Shaping a nanobody against an Azonexus heavy-metal-associated domain

A phenylalanine on a loop is the landmark of this site on the target, a heavy-metal-associated domain-containing protein from Azonexus. All structures and changes in binding described here are computed, not measured.

Target sequence: MHRQLFKVGGLNDIHRMQMLTSAIQDLPSVTHIDISLESSEVDVEHGNFVSPEEILQAIVDAGFDAEYTAH

Starting nanobody: QVQLVESGGGSVQAGGSLRLSCAASGYTISNSVVAWFRQAPGKGDERVAVISARSGSTNYADSVKGRFTISQDNAKNTVYLQMNSLKPEDTALYYCASEIPLEGGELEENWGQGTQVTVSS

Computed backbone of the complex, before any changes:
């Protein structure tokens, strides 16, 4: 089980948070998502059958700016 | 004991179709994520398709999008890979793998032995 933290631009209200959650949940092997509007971060737990790069691309495809954050 | 057994491989001419099966025993696939991988001669492994059997979500490698479809039949405890418009570069050993959640937040991986697909021009 892996965890990847992203800093996400454009995460400014609950509707945007729901859009982000849906985009990530559509990926297989994602097991948990935790979003903080306060810090503009999303923490994704996932298995080995999805890569951090695929998660990042899903966030970007949903209309958000995103970058990896160390955790 | 968890087992994954692939079947449905074989030889086909370019443009043809095959359907691979990944039959699971020793666990119920509806709680797992199942992926198809392939290994072509002289190349590393490529994950071609993945399905969350719980949610039905899928993802595909760019090289197979629009041509391959992953699906499941929970009553048969089986995952399928429908391969259409096959090309010689699809020639590979195809194998399935599963991720099964364990208590305590860990995942167990199980791997099949593979089925050969050969596409001739």
């Amino acid at each position: 089980m892996h965890r990847q933290l992203f800093k996400v631009g454009g995460l400014n209200d609950i509707h945007r948070m729901q859009m982000l959650t849906s985009a990530i949940q559509d990926l297989p092997s994602v097991t948990h998502i935790d979003i903080s509007l306060e810090s503009s971060e999303v923490d994704v737990e996932h298995g080995n059958f999805v890569s951090p790069e695929e998660i990042l691309q899903a966030i970007v495809d949903a209309g958000f700016d995103a970058e990896y954050t160390a955790h | 004991q968890v087992q994954l057994v692939e079947s449905g491989g074989g030889s086909v001419q370019a443009g043809g179709s095959l359907r691979l099966s990944c039959a699971a025993s020793g666990y119920t696939i509806s709680n797992s994520v199942v992926a198809w991988f392939r290994q072509a001669p002289g190349k590393g492994d490529e994950r071609v398709a993945v399905i969350s059997a719980r949610s039905g979500s899928t993802n595909y490698a760019d090289s197979v999008k629009g041509r391959f479809t992953i699906s499941q039949d929970n009553a048969k405890n089986t995952v399928y890979l429908q391969m259409n418009s096959l090309k010689p570069e699809d020639t590979a050993l195809y194998y399935c793998a599963s991720e099964i959640p364990l208590e305590g937040g860990e995942l167990e991986e199980n791997w099949g032995q593979g089925t050969q697909v050969t596409v001739s021009s």

Numbering runs sequentially along each chain, not by an antibody scheme. At the start, target Phe49 is surrounded by binder Val33 and Ala35 from the first binding loop (CDR1), Val50 from CDR2, Ala97 and Glu99 from CDR3, and framework Phe37 and Arg47. CDR2 also covers target Pro28. Each variant makes replacements in the running best nanobody and is carried forward only if it improves on it.

Q: Consider S57R with P101F. Binder Ser57 in CDR2 rests against target Pro28, while Pro101 in CDR3 has no steady contact. Does the pair raise, lower or preserve predicted binding?

A: It raises it, and both are kept. Arg57 reaches target Gln25 and Asp26 on a helix, hydrogen bonding to the Gln25 backbone. Phe101 lies against target Met1, Thr31 and Gly47. Binder Val33 gains contact with target Pro28, though Glu99 loses its hydrogen bond to the target's Phe49 backbone. The larger side chains probably widen the interface, but neither can be credited alone.

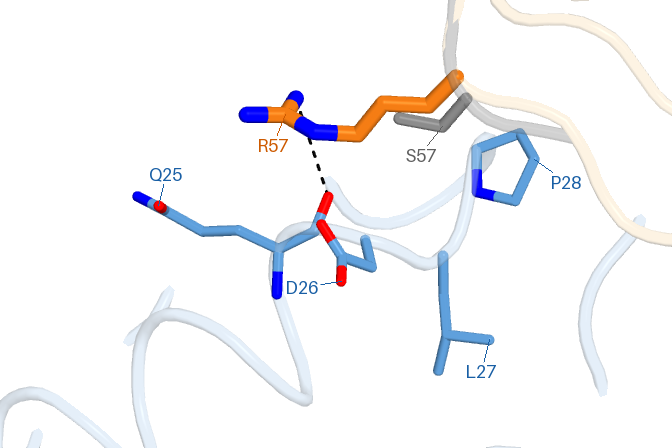
S57R near target Gln25, Asp26 and Pro28, with the old side chain gray, the new one orange and target residues blue. Only one of the repeated predictions is pictured each time, with dashes for its possible hydrogen bonds; the discussion ignores those that don't recur across predictions.

Q: Binder Ser98 in CDR3 grazes target Phe49, and Phe101 covers target Met1, Thr31 and Gly47. Would S98W with F101W leave binding unaffected?

A: No, predicted binding drops sharply, and no reliable complex emerges. Either tryptophan may be too bulky for its place.

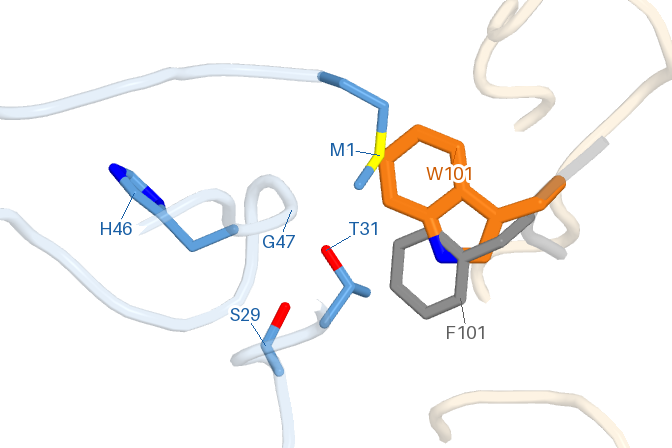
F101W laid onto the earlier design's pose, near target Met1, Thr31 and Gly47.

Q: In CDR3, Ser98 brushes target Phe49, Leu107 touches target Met1, and Glu109 hydrogen bonds to target Asn48. Would adopting S98F, L107N and E109H improve our hit?

A: No, it is a large predicted setback, with the binder's placement uncertain. Crowding, lost hydrophobic contact or a disrupted hydrogen bond could each contribute.

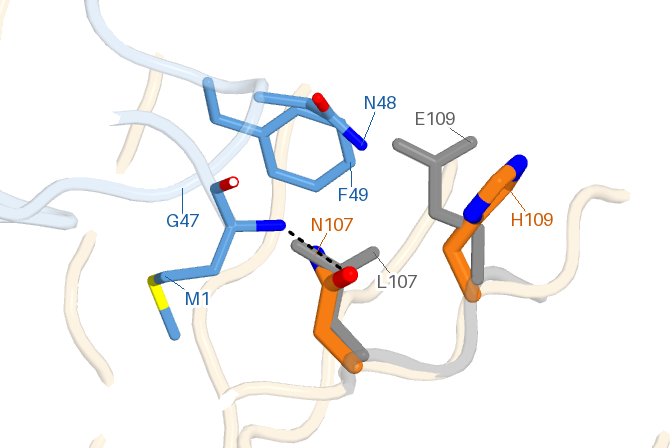
L107N and E109H near target Met1, Asn48 and Phe49.

Q: Ser52 in CDR2 sits against target Pro28. Does S52N give better affinity than the running best has?

A: Yes, modelled affinity is better, and S52N is kept. Asn52 retains the contact and adds a hydrogen bond to the target's Pro28 backbone, while binder Arg57 now touches that proline too. The longer amide probably reaches a partner that serine cannot.

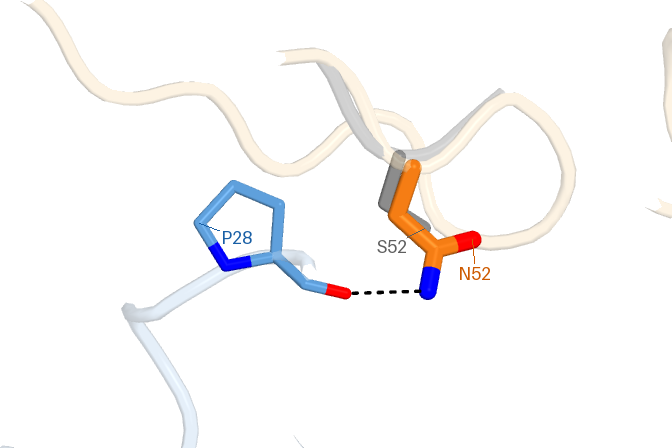
S52N beside target Pro28.

Q: Binder Val50 touches target Pro28. Binder Glu99 lies against target Gly47 and Phe49 and hydrogen bonds to Ser29 and the Asn48 backbone. Is the V50L, E99L variant a stronger binder?

A: No, it is predicted to be far weaker, with no dependable pose. Leucine cannot supply glutamate's hydrogen bonds, a plausible cause, though added bulk at position 50 may also matter.

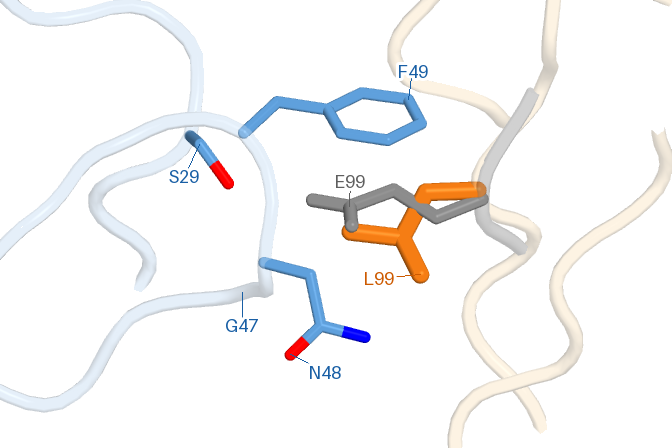
E99L laid onto the earlier design's pose, near target Ser29, Asn48 and Phe49.

Q: Consider S32D, at a CDR1 serine with no lasting target contact. Does it raise, lower or preserve binding?

A: It lowers predicted binding. Asp32 makes no lasting contact either, so the contacts do not explain the loss.

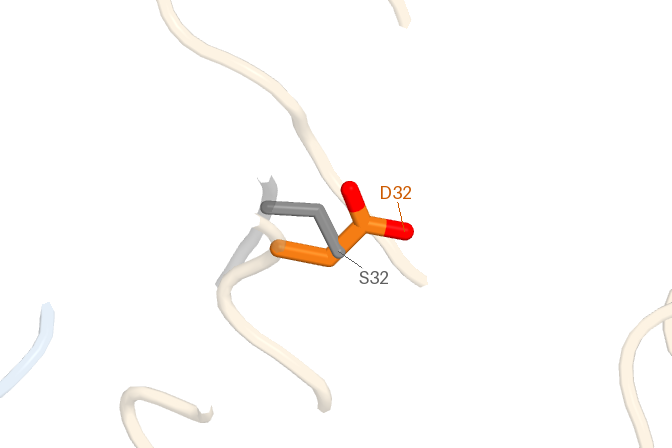
S32D, with no target residue close enough to draw.

Q: Binder Asn52 hydrogen bonds to the target's Pro28 backbone, and Ser98 skims target Phe49. Is it true that N52F with S98N would leave binding unaffected?

A: No, computed binding falls steeply, and the arrangement is unresolved. Phenylalanine gives up the amide's hydrogen bond and may crowd the target loop, but S98N could share the blame.

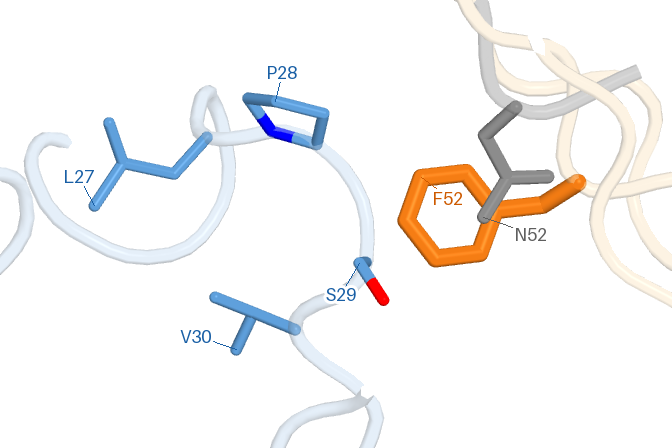
N52F near target Pro28, Ser29 and Val30.

Q: Binder Val50 meets target Pro28, Phe101 covers target Met1, Thr31 and Gly47, and Gly105 in CDR3 just reaches that methionine. Would switching to V50A, F101K and G105L be an improvement?

A: No, a major setback is predicted, without a trustworthy structure. Alanine and lysine may weaken hydrophobic packing, while losing glycine may restrict the loop's shape.

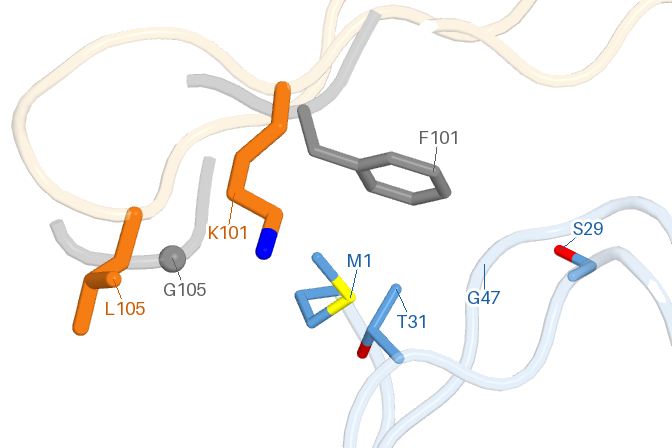
F101K and G105L laid onto the earlier design's pose, near target Met1, Thr31 and Gly47.

Q: Binder Arg57 now touches target Gln25, Asp26 and Pro28, with a hydrogen bond to the Gln25 backbone and a salt bridge to Asp26. Does R57L give better affinity?

A: No, predicted affinity is about equal, so arginine stays. Leu57 loses the polar bonds but still lies against target Asp26 and Pro28. Covering this patch may matter more than charge.

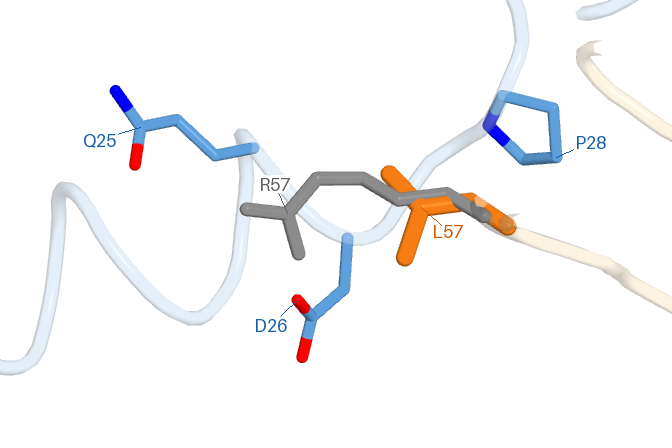
R57L near target Gln25, Asp26 and Pro28.

Q: Binder Val33 contacts target Pro28, Ser29 and Phe49, while Val34 in CDR1 and Ser98 only graze the phenylalanine. Is the V33F, V34H, S98N variant stronger?

A: No, it is modelled as much weaker, with no clear bound arrangement. Larger side chains may crowd the space around target Phe49, though none is tested alone.

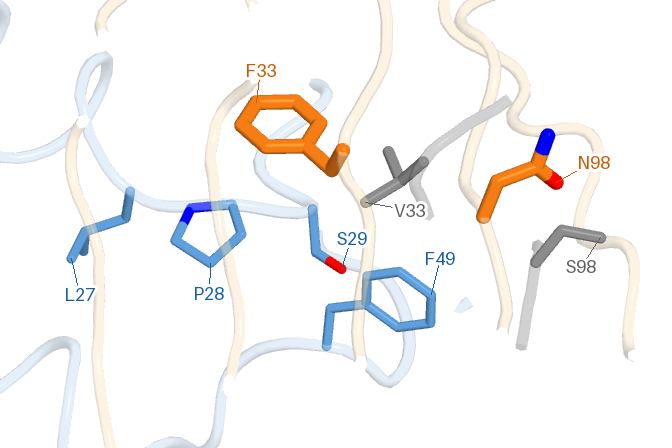
V33F and S98N near target Pro28, Ser29 and Phe49.

Q: Consider E99N with F101Y. Binder Glu99 hydrogen bonds to target Ser29 and Asn48, and Phe101 rests on target Met1, Thr31 and Gly47. Does binding rise, fall or hold?

A: It falls a long way in the prediction, leaving the new contacts unknown. Asparagine may be too short for glutamate's bonds, or tyrosine's hydroxyl may fit poorly.

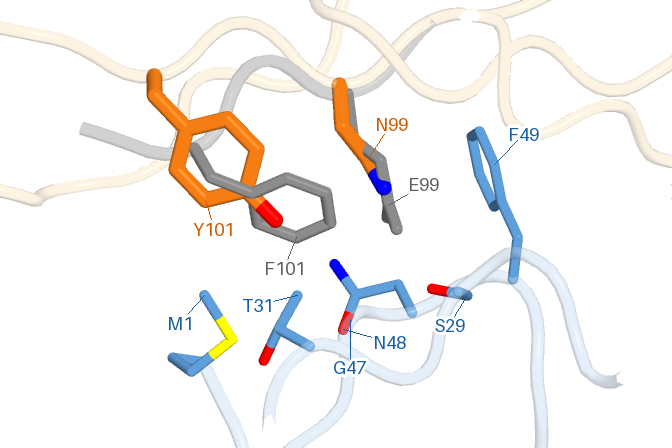
E99N and F101Y laid onto the earlier design's pose, near target Met1, Ser29, Thr31 and Asn48.

Q: Binder Ala35 touches target Phe49, Arg57 pairs with target Asp26, and Leu107 meets target Met1. Would A35H, R57H and L107I leave binding unaffected?

A: No, expected binding drops heavily, and no convincing pose appears. A histidine ring could take room that target Phe49 needs, although the replacements' effects cannot be separated.

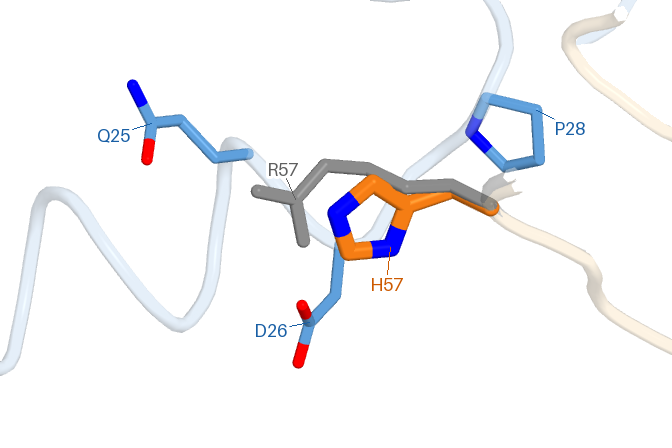
R57H laid onto the earlier design's pose, near target Gln25, Asp26 and Pro28.

Q: Binder Val33 lies against target Pro28, Ser29 and Phe49, and Leu107 against target Met1. Would V33T with L107V improve on the running best?

A: No, it is a severe predicted setback, with no settled placement. Threonine may bring unwelcome polarity beside the target's phenylalanine, and the shorter valine may fall short of its methionine.

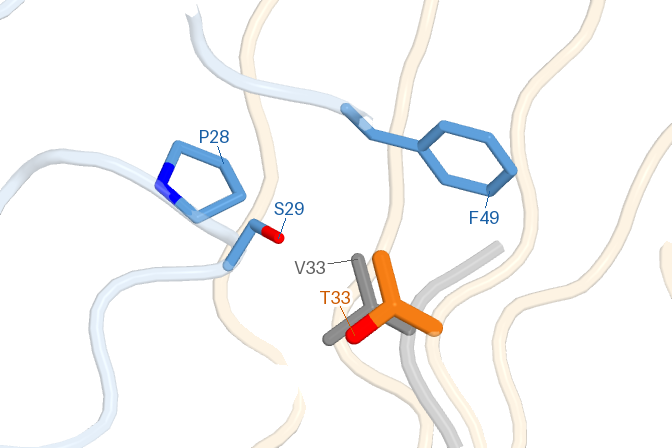
V33T near target Pro28, Ser29 and Phe49.

Q: Binder Ala97 touches target Phe49, Phe101 spans target Met1, Thr31 and Gly47, and Leu107 shares the methionine. Do A97L, F101I and L107N give better affinity?

A: No, computed affinity is far poorer, and the complex is uncertain. Leucine may crowd target Phe49, while the other replacements may erode packing around target Met1.

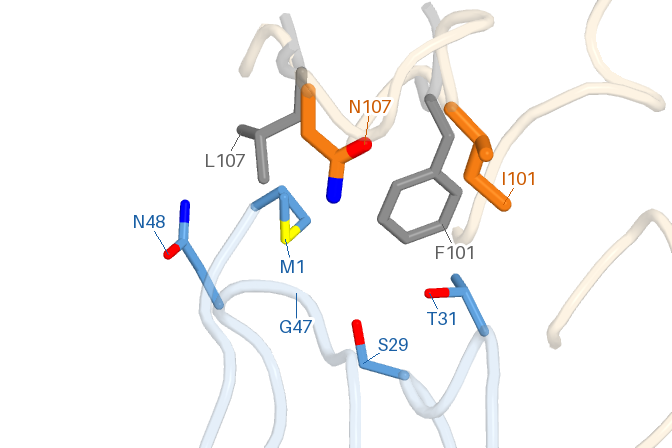
F101I and L107N near target Met1, Thr31 and Gly47.

Q: Ser55 in CDR2 and Glu106 in CDR3 lack steady contacts, while binder Leu107 touches target Met1. Is the S55T, E106D, L107I variant stronger?

A: Yes, it is predicted to be stronger, and all three are kept. Ile107 touches target Gly47 as well as Met1, while binder Thr55 and Asp106 still have no steady partner. Isoleucine's branching may fit better, but indirect help from the others is possible.

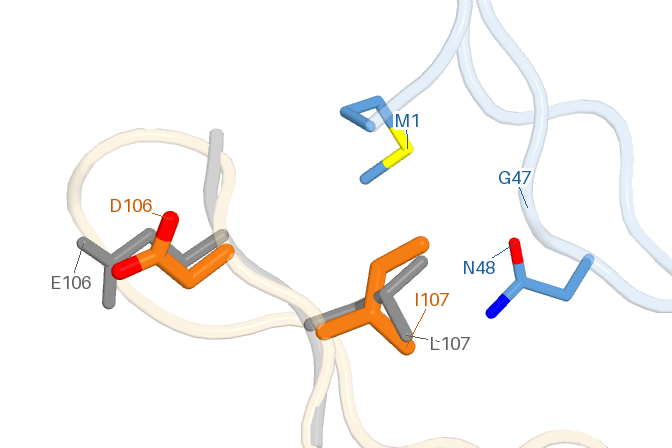
L107I and E106D near target Met1, Gly47 and Asn48.

Q: Consider N52D, T58S and S98T. Binder Asn52 bonds to the target's Pro28 backbone, Thr58 in CDR2 skims target Asp26 and Pro28, and Ser98 grazes target Phe49. Do they raise, lower or preserve binding?

A: They raise predicted binding and are kept. Asp52 stays against target Pro28 but hydrogen bonds to the Ser29 backbone instead. Binder Arg54 gains a hydrogen bond to the target's Val30 backbone, while binder Val33 and Arg57 lose contact with the proline. Binder Ser58 and Thr98 remain marginal contacts. Rearranged hydrogen bonding may explain the gain, though no replacement is isolated.

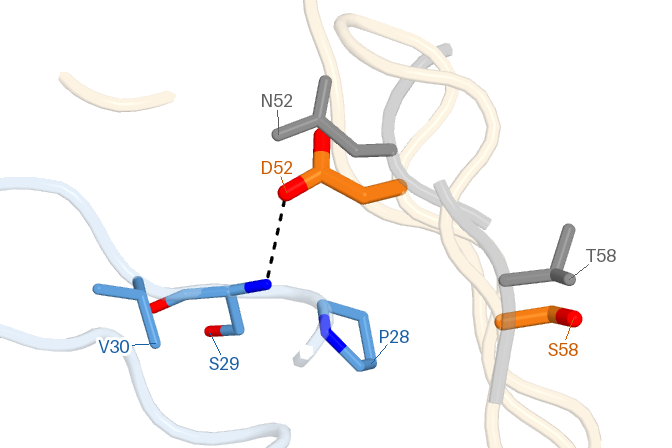
N52D and T58S near target Pro28, Ser29 and Val30.

That variant is the overall best, with a confidently modelled interface and far better predicted binding than the start. It carries S52D, S55T, S57R, T58S, S98T, P101F, E106D and L107I.

Final nanobody: QVQLVESGGGSVQAGGSLRLSCAASGYTISNSVVAWFRQAPGKGDERVAVIDARTGRSNYADSVKGRFTISQDNAKNTVYLQMNSLKPEDTALYYCATEIFLEGGDIEENWGQGTQVTVSS

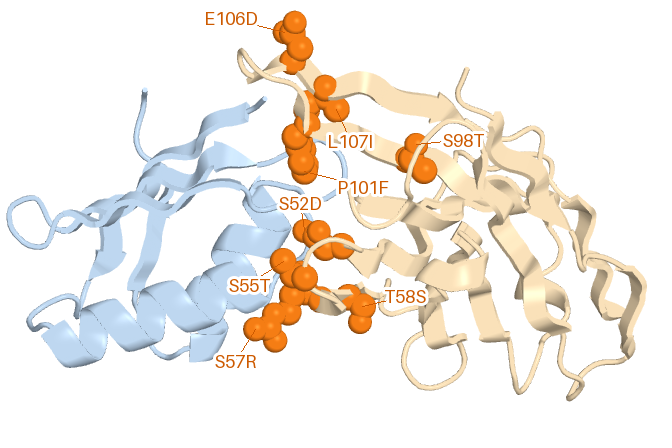
The final complex, with the target pale blue, the binder pale orange and side chains that differ from the start as orange spheres.

For this target, the predictions favor a snug pocket around its Phe49: small binder Ala35 and Ala97, hydrophobic Val33, Phe37 and Val50, and Arg47, which bonds to the target's Phe49 backbone and pairs with its Glu54. Binder Glu99 and Glu109 supply hydrogen bonds to target Asn48, and Glu99 also to target Ser29. Along the target's Pro28 to Val30 loop, they favor backbone partners such as binder Asn52 or Asp52 and Arg54. Arginine or leucine serves at binder position 57 beside target Asp26, while aromatic Phe101 and hydrophobic Ile107 cover target Met1 and Gly47.

The predictions disfavor aspartate at binder position 32. Less certainly, because these replacements come in combinations, they argue against adding bulk or polarity to the pocket, replacing binder Glu99 or Phe101, going larger than threonine at position 98, and putting a shorter or polar side chain at position 107.